Side-Chain Replacements in a Nanobody Against Ribosomal Protein uL22

A surface that mixes leucines with charged side chains poses a chemical problem: a binder must cover the nonpolar groups while compensating any charges it shields from water. The target, bacterial large ribosomal subunit protein uL22, presented such a site across helices and a loop. All structures and outcomes here were computed with a structural model and remain unverified predictions.

Target sequence: MIVVKNNSVSKSARKVRQVSDLIRRKKVEEALRILRFNDKKEISIMLTKLLNSGLQIASDSEKYDLDNLIVETIEVNEGPTLKRIQPRAQGRAFRIRKRTSYVTVALKEA

Starting nanobody sequence: DVQLQESGGGLVQAGGSLRLSCAASGSIFDFFGLGWWRQAPGKEREFVARIYYYSIIILADSVKGRFTISIDSAENTLALQMNRLKPEDTAVYYCFARAGRDYWGQGTQVTVSS

Numbering runs sequentially along each chain, without an antibody scheme. Target residues are labelled as such, and all others belong to the nanobody. Each trial modified the best design so far, called the baseline.

Initially, Phe29 and Asp30 in the first binding loop, CDR1, met target Arg36, while Phe32 lay against target Glu29 and Leu32. In CDR2, Arg50 and Tyr52 engaged target Asp67, and Tyr52, Tyr53, Ile56 and Ile58 covered target leucines. In CDR3, Arg98 paired with target Asp67, and the Gly100 backbone hydrogen-bonded to target Glu29.

Trial 1. With Asp30Glu, Ser55Ala and Gly100Ala, predicted engagement with the target was severely impaired. No reliable bound arrangement emerged. Lengthening Asp30 may have disturbed its salt bridge to target Arg36, or a methyl group at position 100 may have hindered the backbone bond to target Glu29. Ser55 had no stable contact, but none of the three could be singled out.

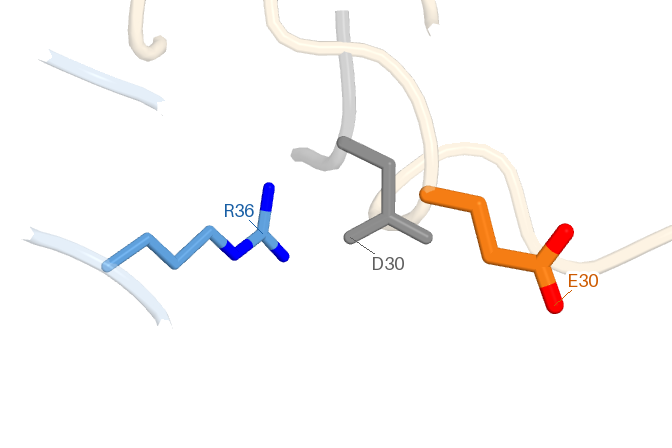
Asp30Glu beside target Arg36, with the old side chain gray, the new one orange and target residues blue. Throughout, dashed lines are the polar contacts of just the one model drawn; the discussion ignores those that don't recur across predictions.

Trial 2. For the Tyr53Val and Tyr54Arg variant, predicted affinity improved. Tyr53 had covered target Leu32 and Leu55, whereas valine kept only the latter, and Ile58 lost contact with target Leu66. Neither residue at position 54 touched the target consistently. A compact side chain at 53 may have fitted the helical surface better, although the replacements were not separated. Both entered the baseline.

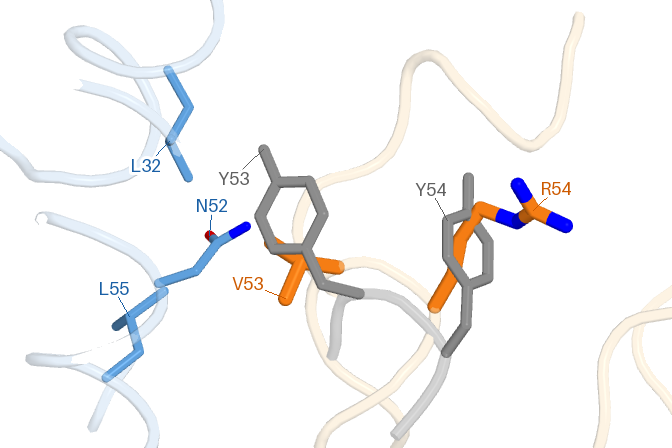
Tyr53Val and Tyr54Arg with target Leu32, Asn52 and Leu55.

Trial 3. Arg50Gln yielded a binder predicted to grip more firmly than the baseline. The salt bridge to target Asp67 dwindled to a glancing contact, while Ile58 returned to target Leu66. Since Tyr52 and Arg98 still served that aspartate, recovered nonpolar packing may have outweighed the lost charge pair. Gln50 was carried forward.

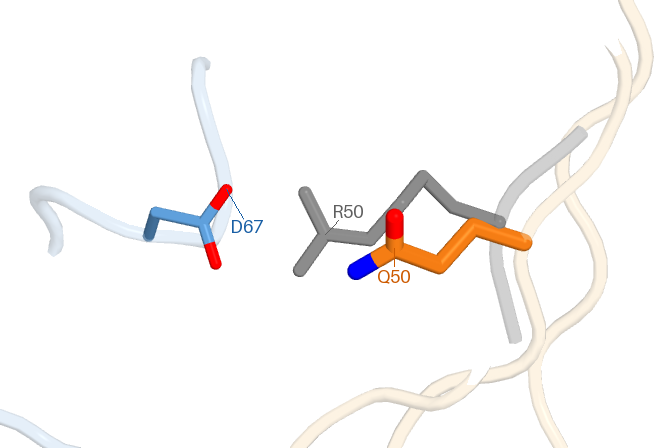
Arg50Gln with target Asp67.

Trial 4. The modelled grip of the Tyr52Phe and Ile58Arg variant loosened. Phenylalanine still lay against target Leu66 and Asp67 but lacked the hydroxyl to hydrogen-bond with the aspartate. Arg58 left target Leu66 and merely brushed target Ser59. Either loss could have been responsible, and the baseline stood.

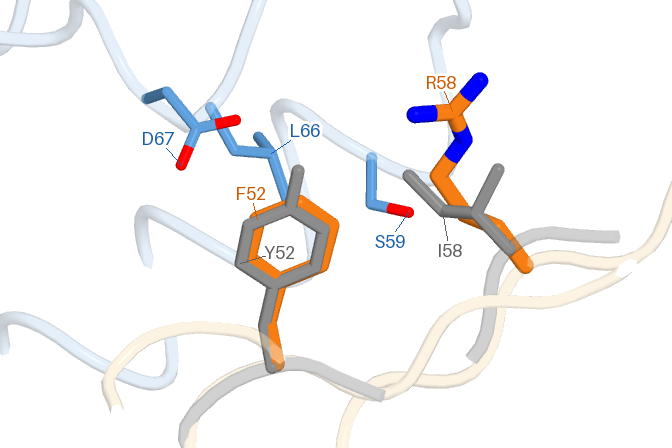
Tyr52Phe and Ile58Arg with target Ser59, Leu66 and Asp67.

Trial 5. Following Asp30Trp, Tyr52Val and Gly100Tyr, computed affinity decreased sharply. The model could not place the binder with confidence. Tryptophan could not reproduce the salt bridge to target Arg36, valine removed the ring and hydroxyl facing target Leu66 and Asp67, and tyrosine added bulk where glycine had approached target Glu29. Their separate costs were unknown.

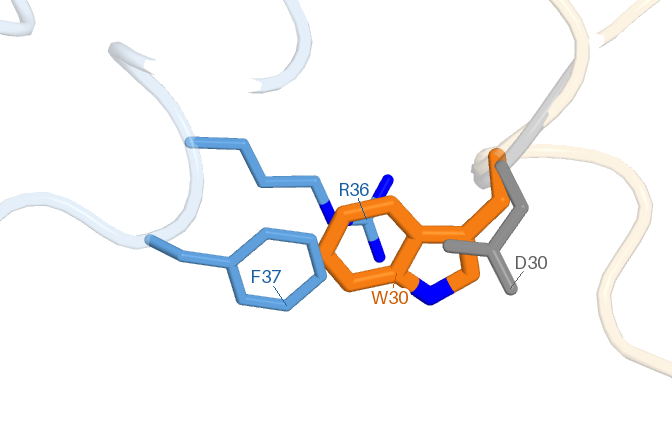
Asp30Trp near target Arg36 and Phe37, with the variant superimposed on the earlier design's pose.

Trial 6. When the binder took on Phe29Asp, Tyr52Phe and Ile58Arg, its predicted engagement was impaired. Position 29 lost its backbone hydrogen bond to target Arg36, and the CDR2 contacts changed as in trial 4. That pair had already been unfavorable, so the result said little about Asp29.

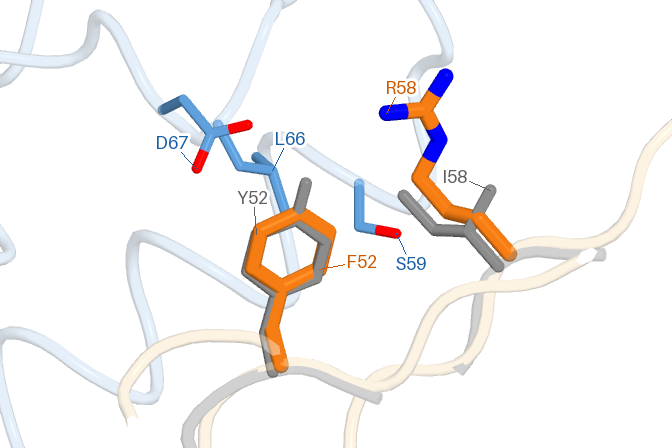
Tyr52Phe and Ile58Arg near target Ser59, Leu66 and Asp67.

Trial 7. For the Phe29Asp and Gly33Ser variant, computed affinity improved. Asp29 again gave up the backbone bond to target Arg36, while Ser33 grazed target Asp67, which glycine had not steadily touched. These contacts did not explain the gain, and neither replacement could be credited alone. Both joined the baseline.

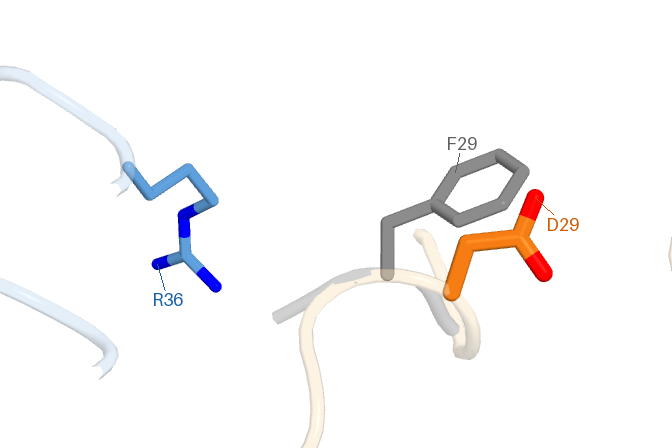
Phe29Asp with target Arg36.

Trial 8. Ser55Gly and Ala99Leu yielded a binder expected to grip far less firmly. Position 55 remained without a stable contact, and leucine, like alanine, only skimmed target Glu29. Nearby, Val53 lost the packing it had in this baseline against target Asn52 and Leu55, while Arg54 settled against the asparagine. The flexibility of glycine may have let CDR2 shift, although Leu99 could also have contributed.

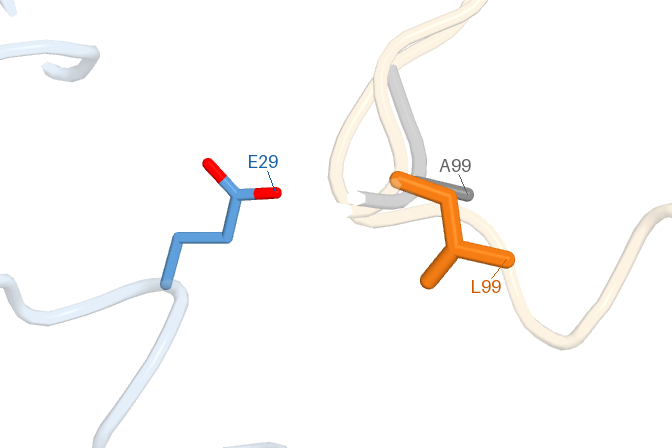
Ala99Leu with target Glu29.

Trial 9. The predicted grip of the Arg54Ala variant loosened. Arginine had made no lasting target contact, whereas alanine packed against target Asn52. At the same time, Val53 lost both target Asn52 and Leu55. Position 54 thus seemed to act through the placement of its neighbor, and the new contact was apparently a poor exchange.

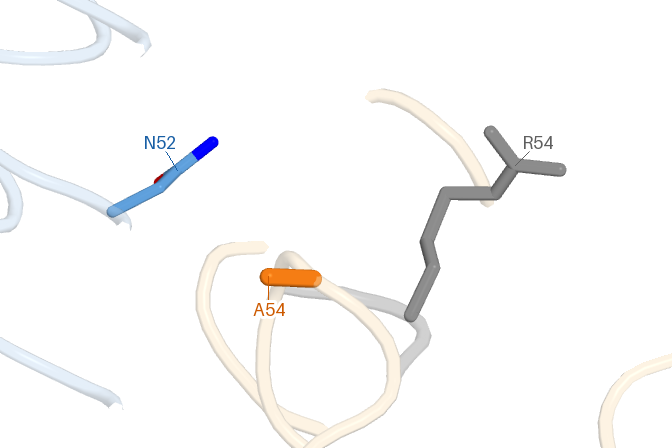
Arg54Ala near target Asn52, with the old binder superimposed on the new pose.

Trial 10. After Ala99Arg and Gly100Thr, predicted affinity decreased relative to the baseline. Arg99 formed no salt bridge, only brushing target Glu29 and Arg33. Thr100 kept the backbone bond to target Glu29 and packed against target Arg33. In CDR1, Asp29 gained a backbone bond to target Arg36, but Asp30 stopped packing against it. The larger CDR3 residues may have nudged the binder into a poorer fit.

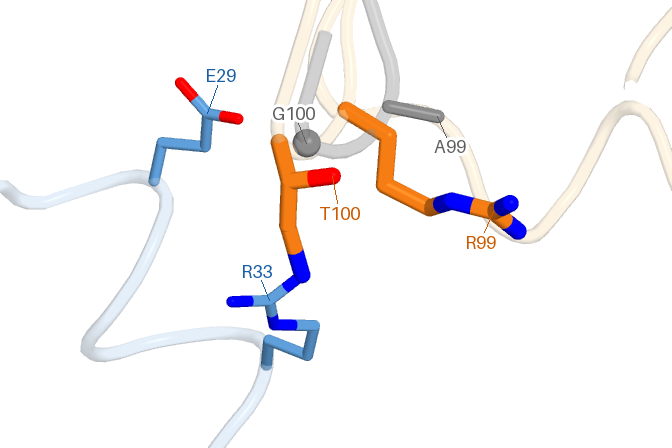
Gly100Thr and Ala99Arg with target Glu29 and Arg33.

Trial 11. With Gln50Arg, Tyr52Phe and Ile58Arg, modelled engagement was enhanced. Arg50 restored the salt bridge to target Asp67, while Phe52 left the aspartate and kept target Leu66. Position 58 traded light contact with target Leu66 for light contact with target Tyr64, still grazing target Ser59.

The same replacements at 52 and 58 had been unfavorable alongside Gln50. Target Asp67 plausibly needed a polar partner from CDR2, which either Tyr52 or Arg50 could supply, although CDR1 had also changed since those trials. All three replacements entered the baseline.

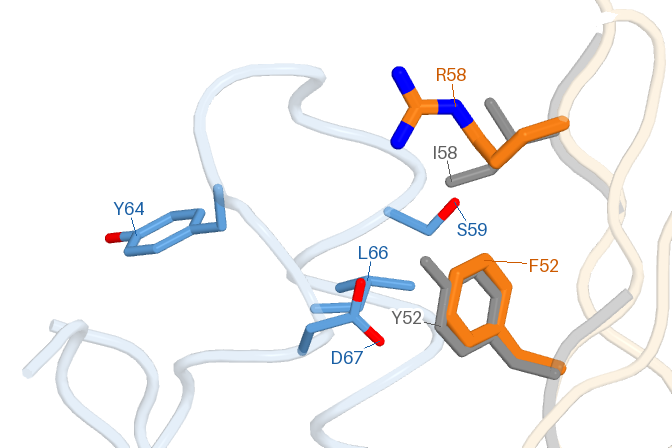
Tyr52Phe and Ile58Arg with target Ser59, Tyr64, Leu66 and Asp67.

Trial 12. For Arg54Ala on this new baseline, predicted affinity declined. As in trial 9, alanine gained target Asn52 while Val53 lost that residue and target Leu55. The repetition supported an indirect role for Arg54 in positioning the loop.

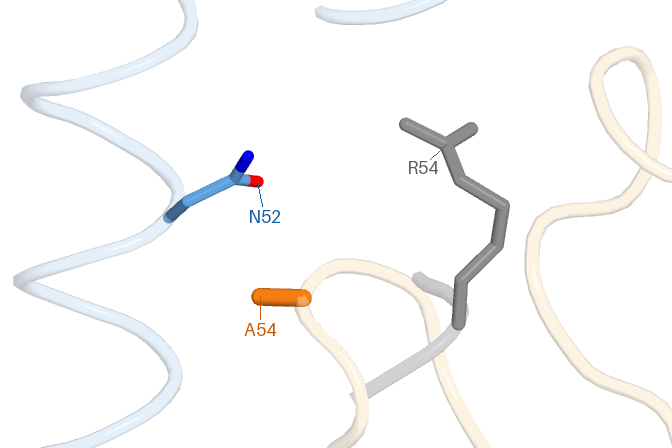
Arg54Ala beside target Asn52, with the old binder overlaid on the new pose.

Trial 13. Phe32Leu and Arg58Gln yielded a binder with a much weaker predicted grip. The phenyl ring had spanned target Glu29, Leu32 and Leu66; leucine reached target Glu29 and Arg33 but neither nonpolar partner. Gln58 packed on target Leu66, Phe52 gained target Leu55, and Val53 exchanged target Asn52 for target Leu32. Asp30 lost its packing and backbone bond with target Arg36, and Asp61 approached the like-charged target Glu62. Losing the ring may have unseated the interface, but its effect was not isolated.

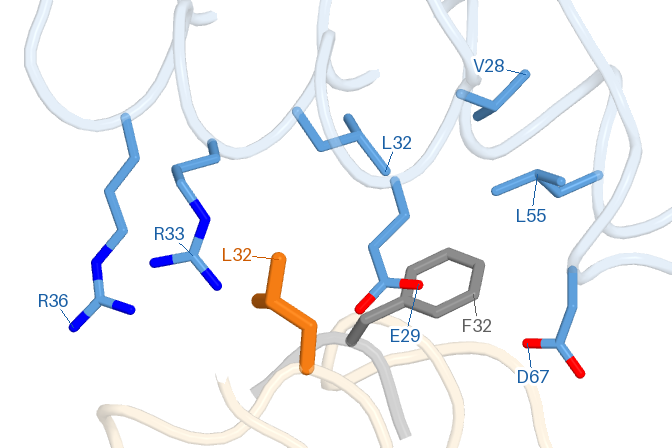
Phe32Leu with target Val28, Glu29, Leu32, Arg33, Arg36, Leu55 and Asp67.

Trial 14. The computed grip of the Asp30Glu, Phe32Thr and Arg50Tyr variant loosened greatly. No dependable complex was obtained. The replacements lengthened the partner of target Arg36, removed the ring covering target Leu32 and Leu66, and withdrew a positive charge from target Asp67. Any of these could have contributed.

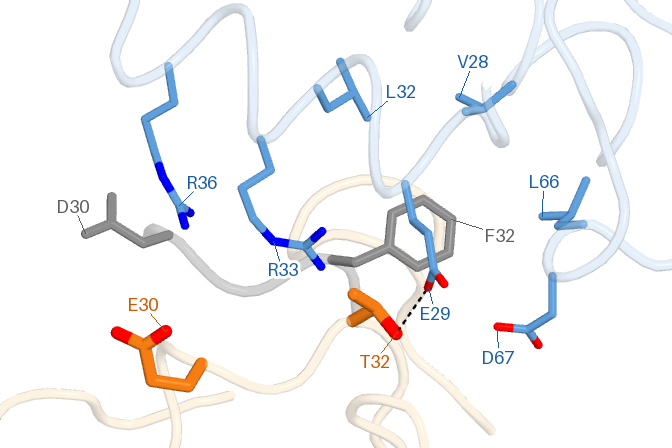
Phe32Thr and Asp30Glu with target Val28, Glu29, Leu32, Arg33, Arg36, Leu66 and Asp67.

Trial 15. Following Val53Leu alone, predicted affinity decreased sharply. Valine had packed against target Asn52 and Leu55, whereas leucine met target Leu32 and Leu55, as the original tyrosine had. Both aliphatic residues are hydrophobic, so the preference probably reflected shape, with short, β-branched valine seating the loop better against the helix.

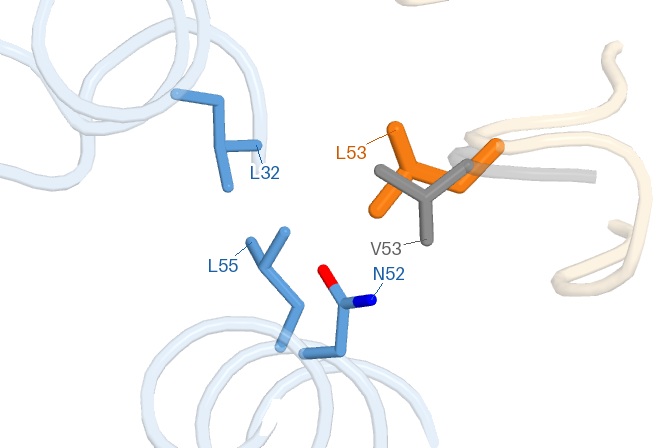
Val53Leu with target Leu32, Asn52 and Leu55.

Trial 16. When the binder took on Phe32Lys and Phe52Asn, predicted engagement was severely impaired. The model found no convincing bound position. Both rings had lain against target Leu66, and Phe32 also against target Glu29 and Leu32. A charged amine and a polar amide were presumably poor substitutes over the leucines, even with a glutamate nearby.

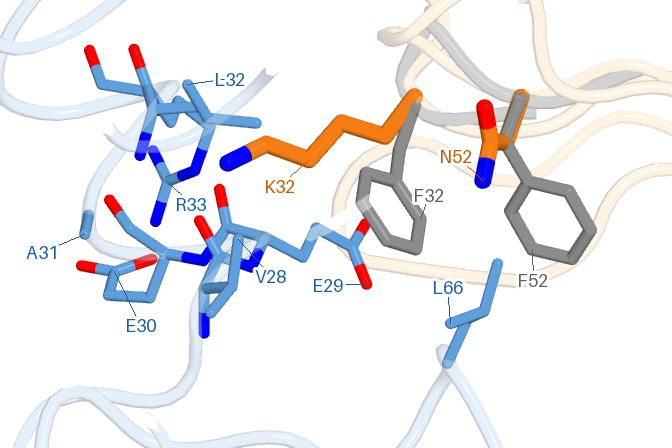
Phe32Lys and Phe52Asn near target Val28, Glu29, Glu30, Ala31, Leu32, Arg33 and Leu66, with the variant superimposed on the earlier design's pose.

Trial 17. For the Phe52Trp variant, computed affinity held about steady. Tryptophan kept the packing against target Leu66 and added a hydrogen bond to target Asp67. With Arg50 and Arg98 already paired to that aspartate, another donor may have offered little. The baseline retained Phe52.

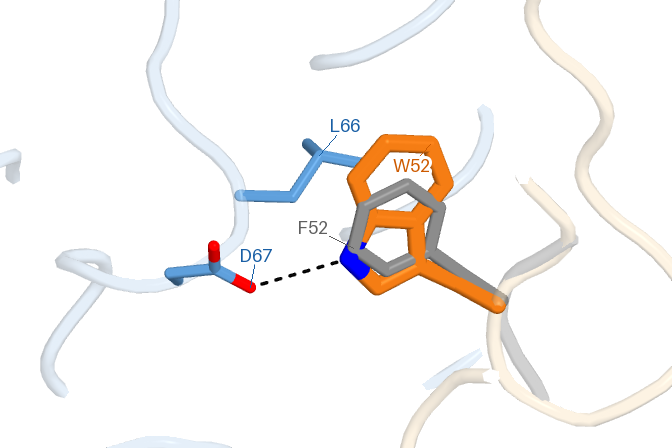
Phe52Trp with target Leu66 and Asp67.

Trial 18. Leu34Met, Arg54Ala and Asp102Asn yielded a binder predicted to grip about as firmly as the baseline. Positions 34 and 102 made no stable target contact before or after. Ala54 again took target Asn52 as Val53 lost its packing, but Phe32 gained target Leu55. Arg98 moved its salt bridge from target Asp67 to target Glu29, nearing the like-charged target Lys27. The other replacements may have offset the cost of Ala54, and none was retained.

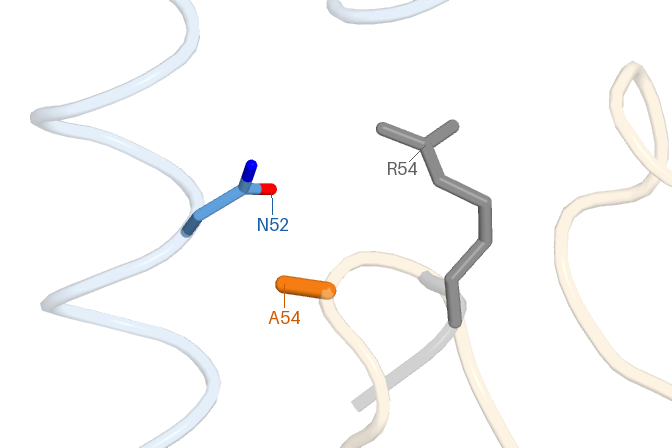
Arg54Ala with target Asn52.

The best design was therefore that of trial 11, carrying Phe29Asp, Gly33Ser, Tyr52Phe, Tyr53Val, Tyr54Arg and Ile58Arg. Its interface was modelled with confidence, and its predicted binding far exceeded that of the start.

Final nanobody sequence: DVQLQESGGGLVQAGGSLRLSCAASGSIDDFFSLGWWRQAPGKEREFVARIFVRSIIRLADSVKGRFTISIDSAENTLALQMNRLKPEDTAVYYCFARAGRDYWGQGTQVTVSS

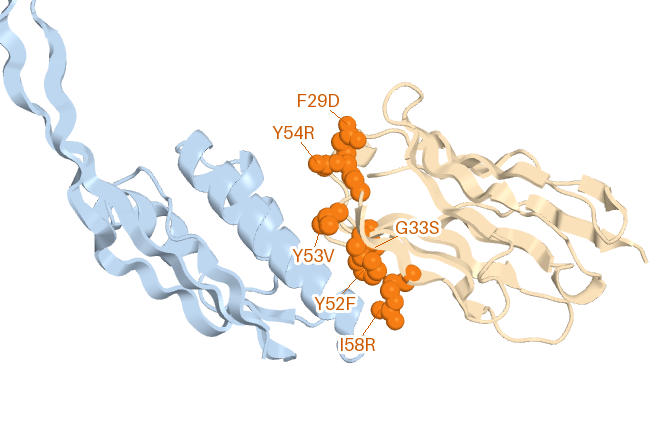
The final complex, with the target pale blue, the binder pale orange and side chains differing from the start shown as orange spheres.

The predictions favored nonpolar cover for the target's leucines: Phe32 over target Leu32 and Leu66, an aromatic ring at 52 against target Leu66, and compact Val53 against target Asn52 and Leu55, with the untested Ile56 on target Leu55 and Gln56. Around this core, they favored Asp30 opposite target Arg36 and Gly100 with its backbone bonded to target Glu29. Target Asp67 appeared best served by Arg98 together with a CDR2 partner, either Arg50 or Tyr52.

The predictions argued against leucine at 53 and against alanine alone at 54, where arginine seemed to help without touching the target. Variants that replaced Asp30 or Phe32, put a small residue at 52, or enlarged positions 99 or 100 also fared poorly, although each carried several replacements at once. Throughout, an added contact was no guarantee of stronger predicted binding, particularly when it came at the expense of a neighbor's packing.